Tuning a minibinder against an S-layer homology domain-containing protein

A phenylalanine sits in a loop of the target, and side chains from a helix, a strand and a loop of the starting binder gather around its ring. The target is an S-layer homology domain-containing protein from Paenibacillus sp. yr247, possibly just one domain of it, and its partner is a 76-residue minibinder. All the structures and binding outcomes here come from computation, not from measurement.

The target sequence: MHYAPKSKLSYAEAVQIIVKAFHLTFDKLRLFKLPNASNFYPNVMNDAWYSNSFIIAHFNGVVIPKDVNPSSTITREQFTKLLIPVLGRKYNLPMIKISANVKDQDQITPDIESFALRLIHYRITELDKDGNFLPKNELTRGEATTWVYNALHVTSAQKPSLSDKVTVSIEDE

The starting binder: DREYTEEEIEKIEKRYQKVAKKVLKKLEIEEYDSYLGERDGIPLLLIVPNDEKTNKYGRIFIYQKGDKIEVELELY

A model of the two together, with the target as the first chain:
Amino acid sequence: MHYAPKSKLSYAEAVQIIVKAFHLTFDKLRLFKLPNASNFYPNVMNDAWYSNSFIIAHFNGVVIPKDVNPSSTITREQFTKLLIPVLGRKYNLPMIKISANVKDQDQITPDIESFALRLIHYRITELDKDGNFLPKNELTRGEATTWVYNALHVTSAQKPSLSDKVTVSIEDE
Amino acid sequence: DREYTEEEIEKIEKRYQKVAKKVLKKLEIEEYDSYLGERDGIPLLLIVPNDEKTNKYGRIFIYQKGDKIEVELELY
């Protein structure tokens, strides 16, 4: 056994951490045709130790790239995109205007930018001494552990609330 | 708990997919996966958007309630 807080985190490990730490489940949904992970992620092996976590994450709306290589290392911004939507879903955190002076904000992938600002706003991590987020840096195991610990403390400080949903009735044709 | 025949599943999915196409077009969601299942005995179509250009919507649930089809939309 080897404890390595500076070691890089694989995508597969990241997905499993998210699923386990936030207790994601199928929410009593029973599928008529049970899919396997390779139907949605061609590079995910169905008998791999992580495959069930990918299925659970997918059904919970965690956005994982279709072409992901599960053994590739995950970047700080990529982990952010996995983590923040889970917090929003579980605790209905408000969509507020967030202002932060992130020096390297233009290096953040555009569709992740709003999630990264929320990550900083909720103090899940802090900018470095130069005001940078470092979105393209590979995430270490120690960082992932710290971010999850902080995220769980954000959620534990919130009282349970109803999730934001809009229901529309449509006449059946 | 109820067992559905393949014919019943195909009929239910066809109806729900018609609604799904209209909803997805209106929301401008171009990439998604859909799954037919049930929860508490009620057949439903689960839509999971995976369009990287939109981060507004979570999951979409489509199911029959009475003589109407309900569309539940999660917001981020």

That phenylalanine is the target's Phe32. The binder's first strand forms backbone hydrogen bonds with its loop, the first and second strands rest against a target helix carrying His58 and Phe59, and the fourth pairs with a target strand running from Val166 to Ile170. Each variant is compared with the parent sequence, meaning the best design up to that point.

Is the binder predicted to bind better with Asp33 to Phe? No, about the same. In the first strand, the aspartate lies against the target's His58 and forms a salt bridge with its Lys66. The phenylalanine keeps the His58 contact and reaches the target's Phe40, while the binder's Glu31 takes over the salt bridge. It looks like an even trade, and the parent sequence stays.

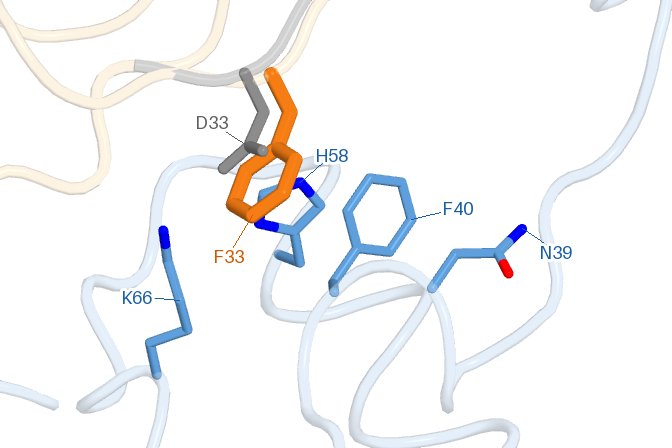
Asp33 to Phe near the target's Phe40, His58 and Lys66, with the old side chain in gray, the new one in orange and target residues in blue. In every panel, a dashed line is a polar contact in that particular model; the text follows the consensus of the predictions, so the two can differ.

Does Glu52 to Ala make the modelled binder stickier? No, about equally sticky. This loop position only grazes the target's Lys81 and Asp111 with either side chain, so the glutamate probably has little to lose. The mutation is not kept.

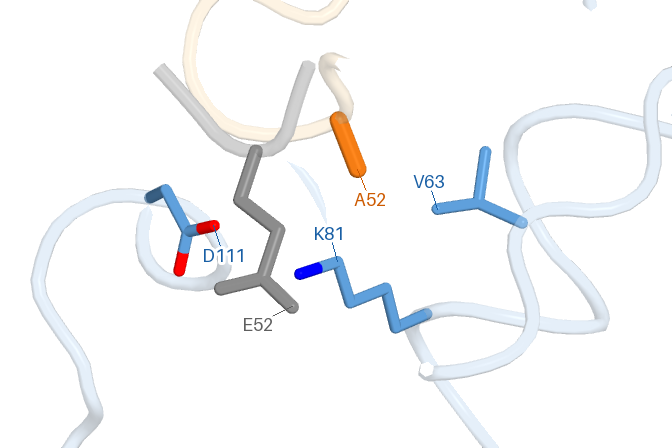
Glu52 to Ala, with the target's Val63, Lys81 and Asp111.

How does Arg2 to Asn alter the computed interaction? It leaves it essentially unaltered. In the binder's opening loop, the arginine brushes the target's Arg30 and the asparagine brushes its Phe32. The binder's Asp1 gains a salt bridge to Arg30, but with no clear benefit, and Arg2 remains.

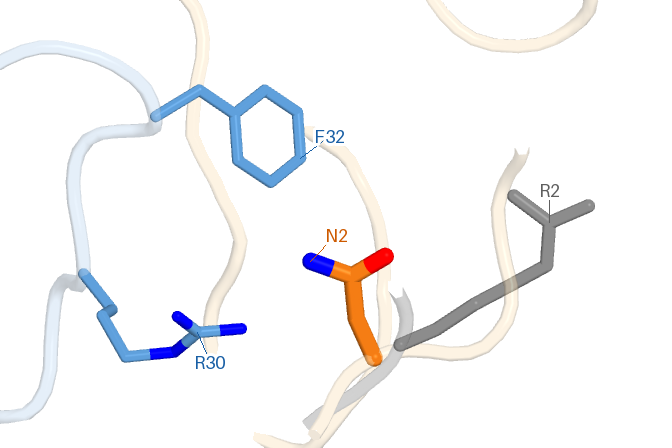
Arg2 to Asn, with the target's Arg30 and Phe32.

Is the effect of Tyr35 to Lys plus Leu36 to Ile on predicted affinity positive, negative or null? Negative. In the first strand, the tyrosine nestles among the target's Pro35, Phe40, His58 and Phe59 and hydrogen-bonds to His58. Of these, lysine touches only Phe59. Isoleucine preserves the leucine's packing and backbone hydrogen bond with the target's Phe32. The likelier cause is therefore the exchange of a ring for a charge in a largely aromatic pocket, although this pair cannot separate the two mutations. Both are dropped.

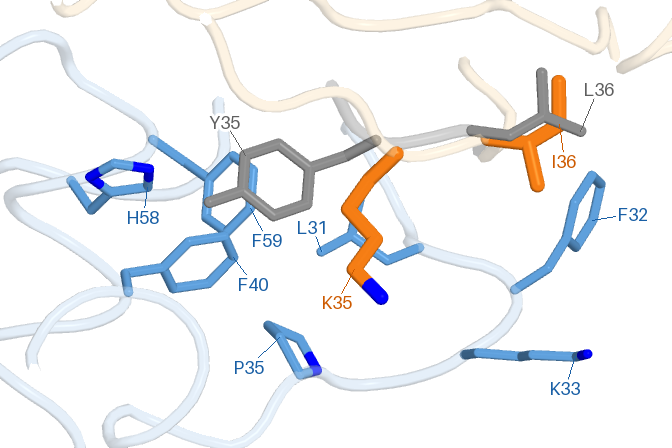
Tyr35 to Lys and Leu36 to Ile, with target residues including Phe32, Pro35, Phe40, His58 and Phe59.

Is binding expected to improve with Arg15 to Tyr and Leu75 to Phe? No, it stays about the same. In the binder's first helix, Arg15 forms a salt bridge with the target's Asp172, whereas tyrosine finds no lasting partner. In the fourth strand, Phe75 still leans on the target's Asp164 and Val166 but lacks the leucine's backbone hydrogen bond. These contacts may be dispensable, or offset by new packing between the binder's Ile69 and the target's Ile170. Neither mutation is retained.

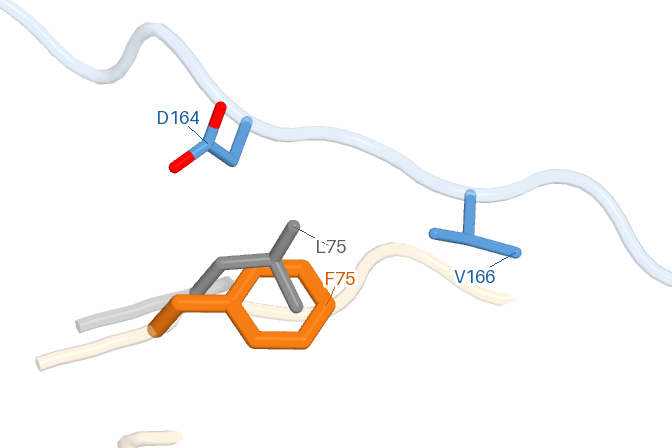
Leu75 to Phe, with the target's Asp164 and Val166.

Do Glu31 to Asp and Val48 to Ile make the binder stickier? Yes, it is predicted to be stickier. In the second strand, valine touches the target's His58, and isoleucine, larger by one carbon, reaches Phe59 as well. The binder's loop position 31 has no stable target contact on either side of this comparison, and its Arg59 loses a salt bridge to the target's Asp27. Fuller hydrophobic packing is a plausible reason for the gain, but neither mutation is tested alone. Both enter the parent sequence.

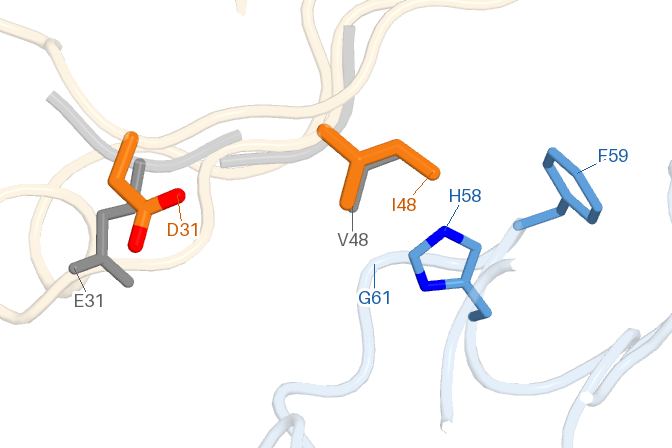
Val48 to Ile and Glu31 to Asp, with the target's His58, Phe59 and Gly61.

What does Leu73 to Met do to the modelled interaction? It leaves it much as it was. This fourth-strand leucine only skims the target's Asp164, while the flexible methionine settles against its Val166. Swapping one hydrophobic side chain for another brings no clear advantage here, so leucine stays.

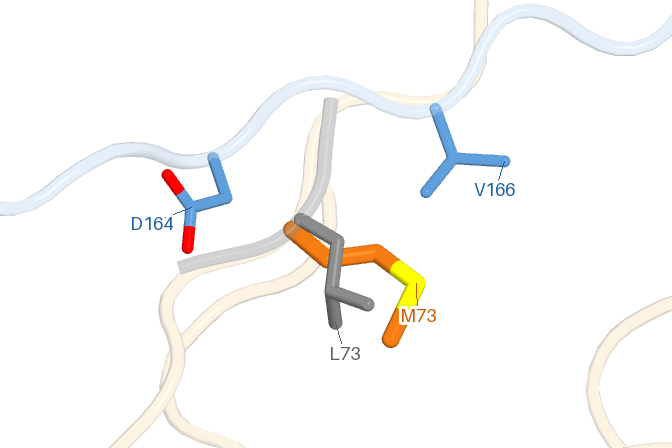
Leu73 to Met, with the target's Asp164 and Val166.

Do Glu52 to Asp and Glu70 to Ala have a positive, negative or null effect on computed affinity? Null. The binder's Asp52 gains a salt bridge with the target's Lys81, though it remains near the like charge of Asp111. In the fourth strand, Ala70 gives up a salt bridge to the target's Lys165, while the binder's Lys68 finds one with the target's Glu171. The gains and losses may cancel, and the parent sequence is unchanged.

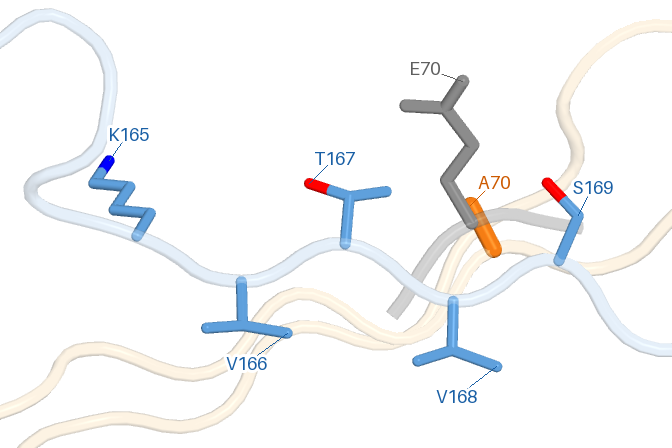
Glu70 to Ala, with the target's Lys165 through Ser169.

Does the binder bind better with Ile48 to Phe and Tyr76 to Phe? No, the prediction is worse. The binder's terminal tyrosine lies against the target's Pro85, Arg89 and Phe115 and hydrogen-bonds to Arg89. Phenylalanine, which has no hydroxyl, loses that bond and touches the target's Gly61 and Arg89. The binder's Phe48 still meets the target's His58 and Phe59, but its Tyr35 loses hold of His58, perhaps crowded by the new ring. Either mutation could be responsible, and both are discarded.

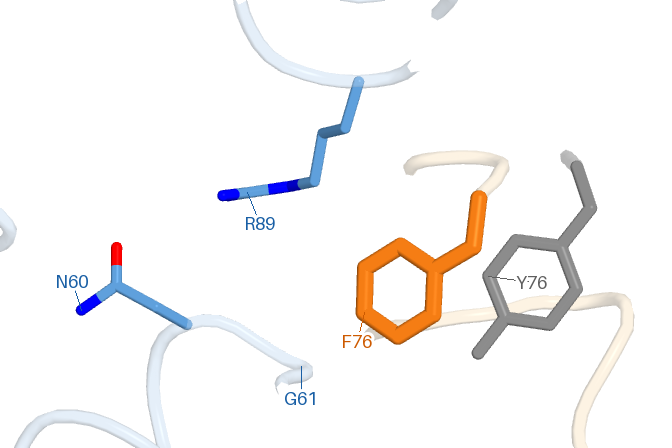
Tyr76 to Phe, with the old binder laid onto the new pose and the target's Asn60, Gly61 and Arg89 drawn.

Do Tyr35 to Lys and Leu46 to Ile make the modelled binder stickier? No, far less sticky. Lysine touches the target's Lys33 and Phe59, abandoning Leu31, Pro35, Phe40 and His58. In the second strand, Ile46 keeps the contact with the target's Phe59 and adds Leu29. Lysine at binder position 35 is common to two setbacks, which strengthens the suspicion against it without isolating it. Neither mutation goes forward.

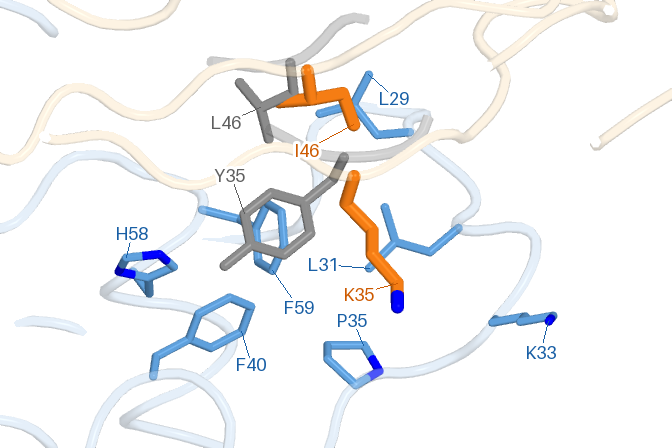
Tyr35 to Lys and Leu46 to Ile, with target residues including Leu29, Lys33, Phe40, His58 and Phe59.

How does Tyr35 to Met change the predicted interaction? It leaves it about the same. Methionine loses the hydrogen bond to the target's His58 but still fits against its Leu31, Phe40 and Phe59, and the binder's Asp33 now hydrogen-bonds to His58. Set beside the lysine variants, this suggests that the pocket needs hydrophobic bulk more than tyrosine in particular. The parent sequence keeps Tyr35.

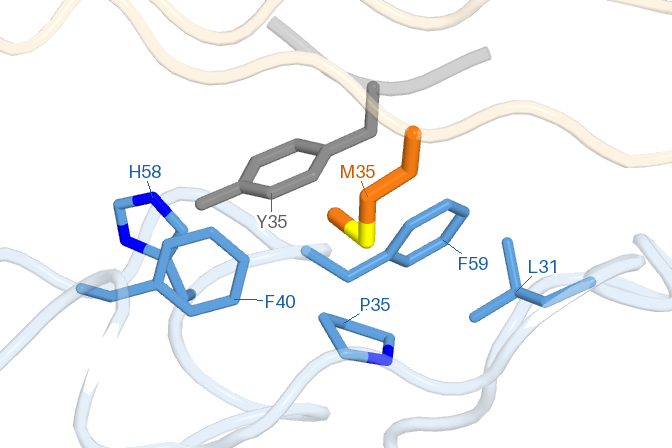
Tyr35 to Met, with the target's Leu31, Pro35, Phe40, His58 and Phe59.

Is the expected effect of Asp67 to Asn on affinity positive, negative or null? Null. This loop aspartate has no persistent contact with the target, and asparagine only grazes the target's Asp172. The charge seems to matter little so far out, and the mutation is set aside.

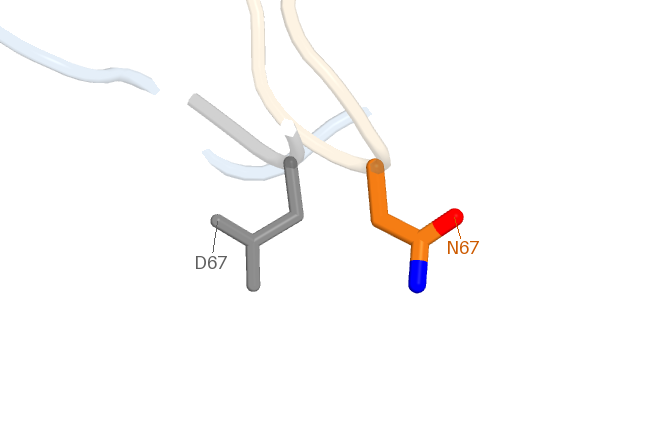
Asp67 to Asn, with no target residue close enough to be drawn.

Is the binder predicted to bind better with Pro43 to Val? Yes, better. In the second strand, proline makes no consistent contact with the target, whereas valine joins the cluster around the target's Phe32. Valine also generally suits a strand better than proline does, so both packing and backbone shape may contribute. Farther off, the binder's Tyr57 gains contact with the target's Val63 and a hydrogen bond to its Asp111. Val43 joins the parent sequence.

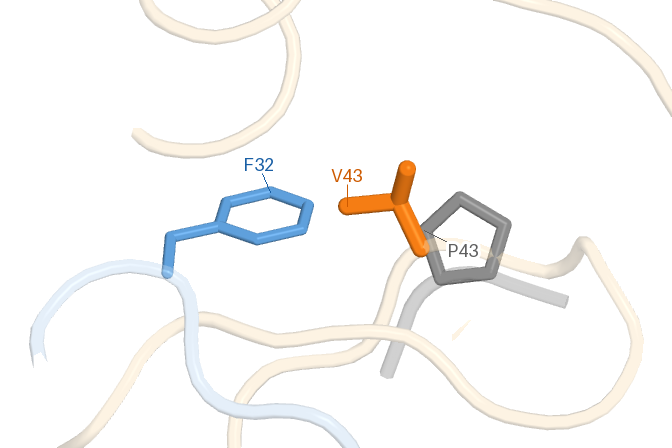
Pro43 to Val, with the target's Phe32.

Does Gly37 to Gln make the binder stickier? No, it is computed to be far less sticky. This first-strand glycine hardly touches the target's Arg30, Leu31 and Phe32. Glutamine presses against the target's Leu29, Leu31 and Phe59, but the neighboring binder residue, Leu36, loses its backbone hydrogen bond with Phe32. Probably the polar side chain wedges into a hydrophobic space and pushes the two backbones apart, so added contact can come at a high price. Glycine stays.

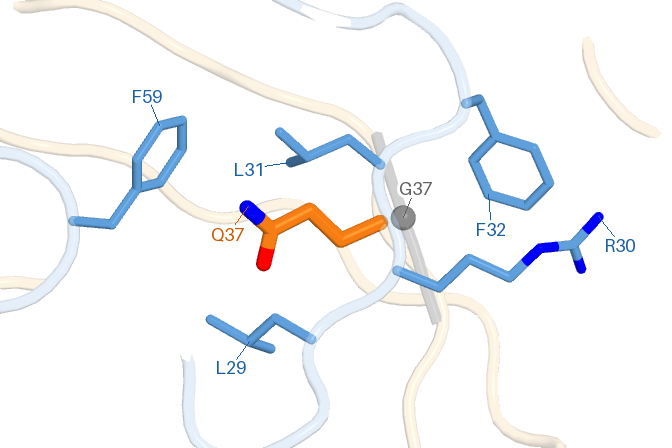
Gly37 to Gln, with the target's Leu29 through Phe32 and Phe59.

How does Asn55 to Gly alter the modelled interaction? It enhances it. The loop asparagine rests on the target's Asp111, which glycine scarcely reaches. Elsewhere, the binder's Asn50 gains a hydrogen bond to the backbone of the target's Ile64, and its Glu70 meets the target's Ser169. Both gains also appear with Gly37 to Gln, so the contacts alone do not explain the result. Glycine may let the loop take a more comfortable shape. The mutation is kept.

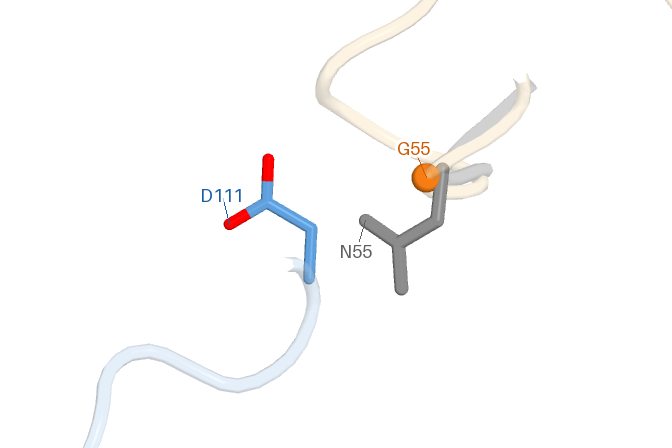
Asn55 to Gly, with the target's Asp111.

The best design overall carries Glu31 to Asp, Pro43 to Val, Val48 to Ile and Asn55 to Gly. It is predicted to bind far better than the starting binder, and its interface is modelled with confidence.

Its sequence: DREYTEEEIEKIEKRYQKVAKKVLKKLEIEDYDSYLGERDGIVLLLIIPNDEKTGKYGRIFIYQKGDKIEVELELY

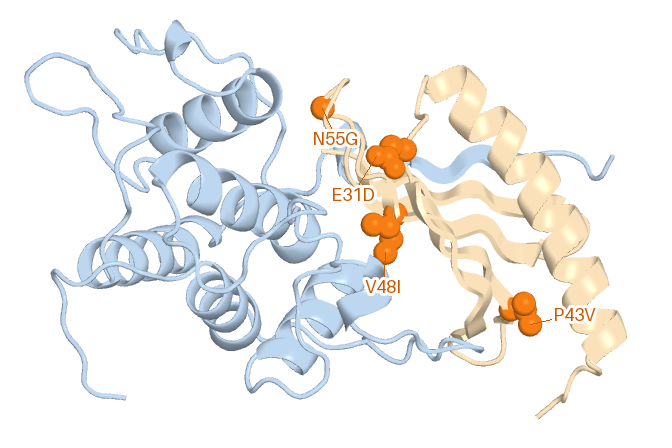
The whole final complex, with the target in pale blue, the binder in pale orange and the side chains that differ from the start as orange spheres.

Against this target, the predictions favor backbone pairing supported by hydrophobic packing. The binder's Leu36 and Glu38 pair with the target's Phe32 and Arg30, while its Ile69, Val71 and Leu73 pair with the target's Ile170, Val168 and Val166. Valine at binder position 43 suits the Phe32 ring. Facing the target's His58 and Phe59, the favored choices are a large uncharged side chain at position 35, tyrosine or methionine, and isoleucine at 48, whose gain is seen only together with Asp31. The binder's Tyr57 and Tyr76 add ring packing and hydrogen bonds around the target's Val63 and Phe115, and glycine is preferred to asparagine at binder position 55.

The predictions argue against glutamine at binder position 37, where glycine seems to let the backbones meet. With less certainty, they also disfavor lysine at 35 and the combination of phenylalanines at 48 and 76. Rearranging salt bridges around the rim makes little computed difference in these variants, so the priority is to keep the backbones paired and the target's aromatic residues snugly covered.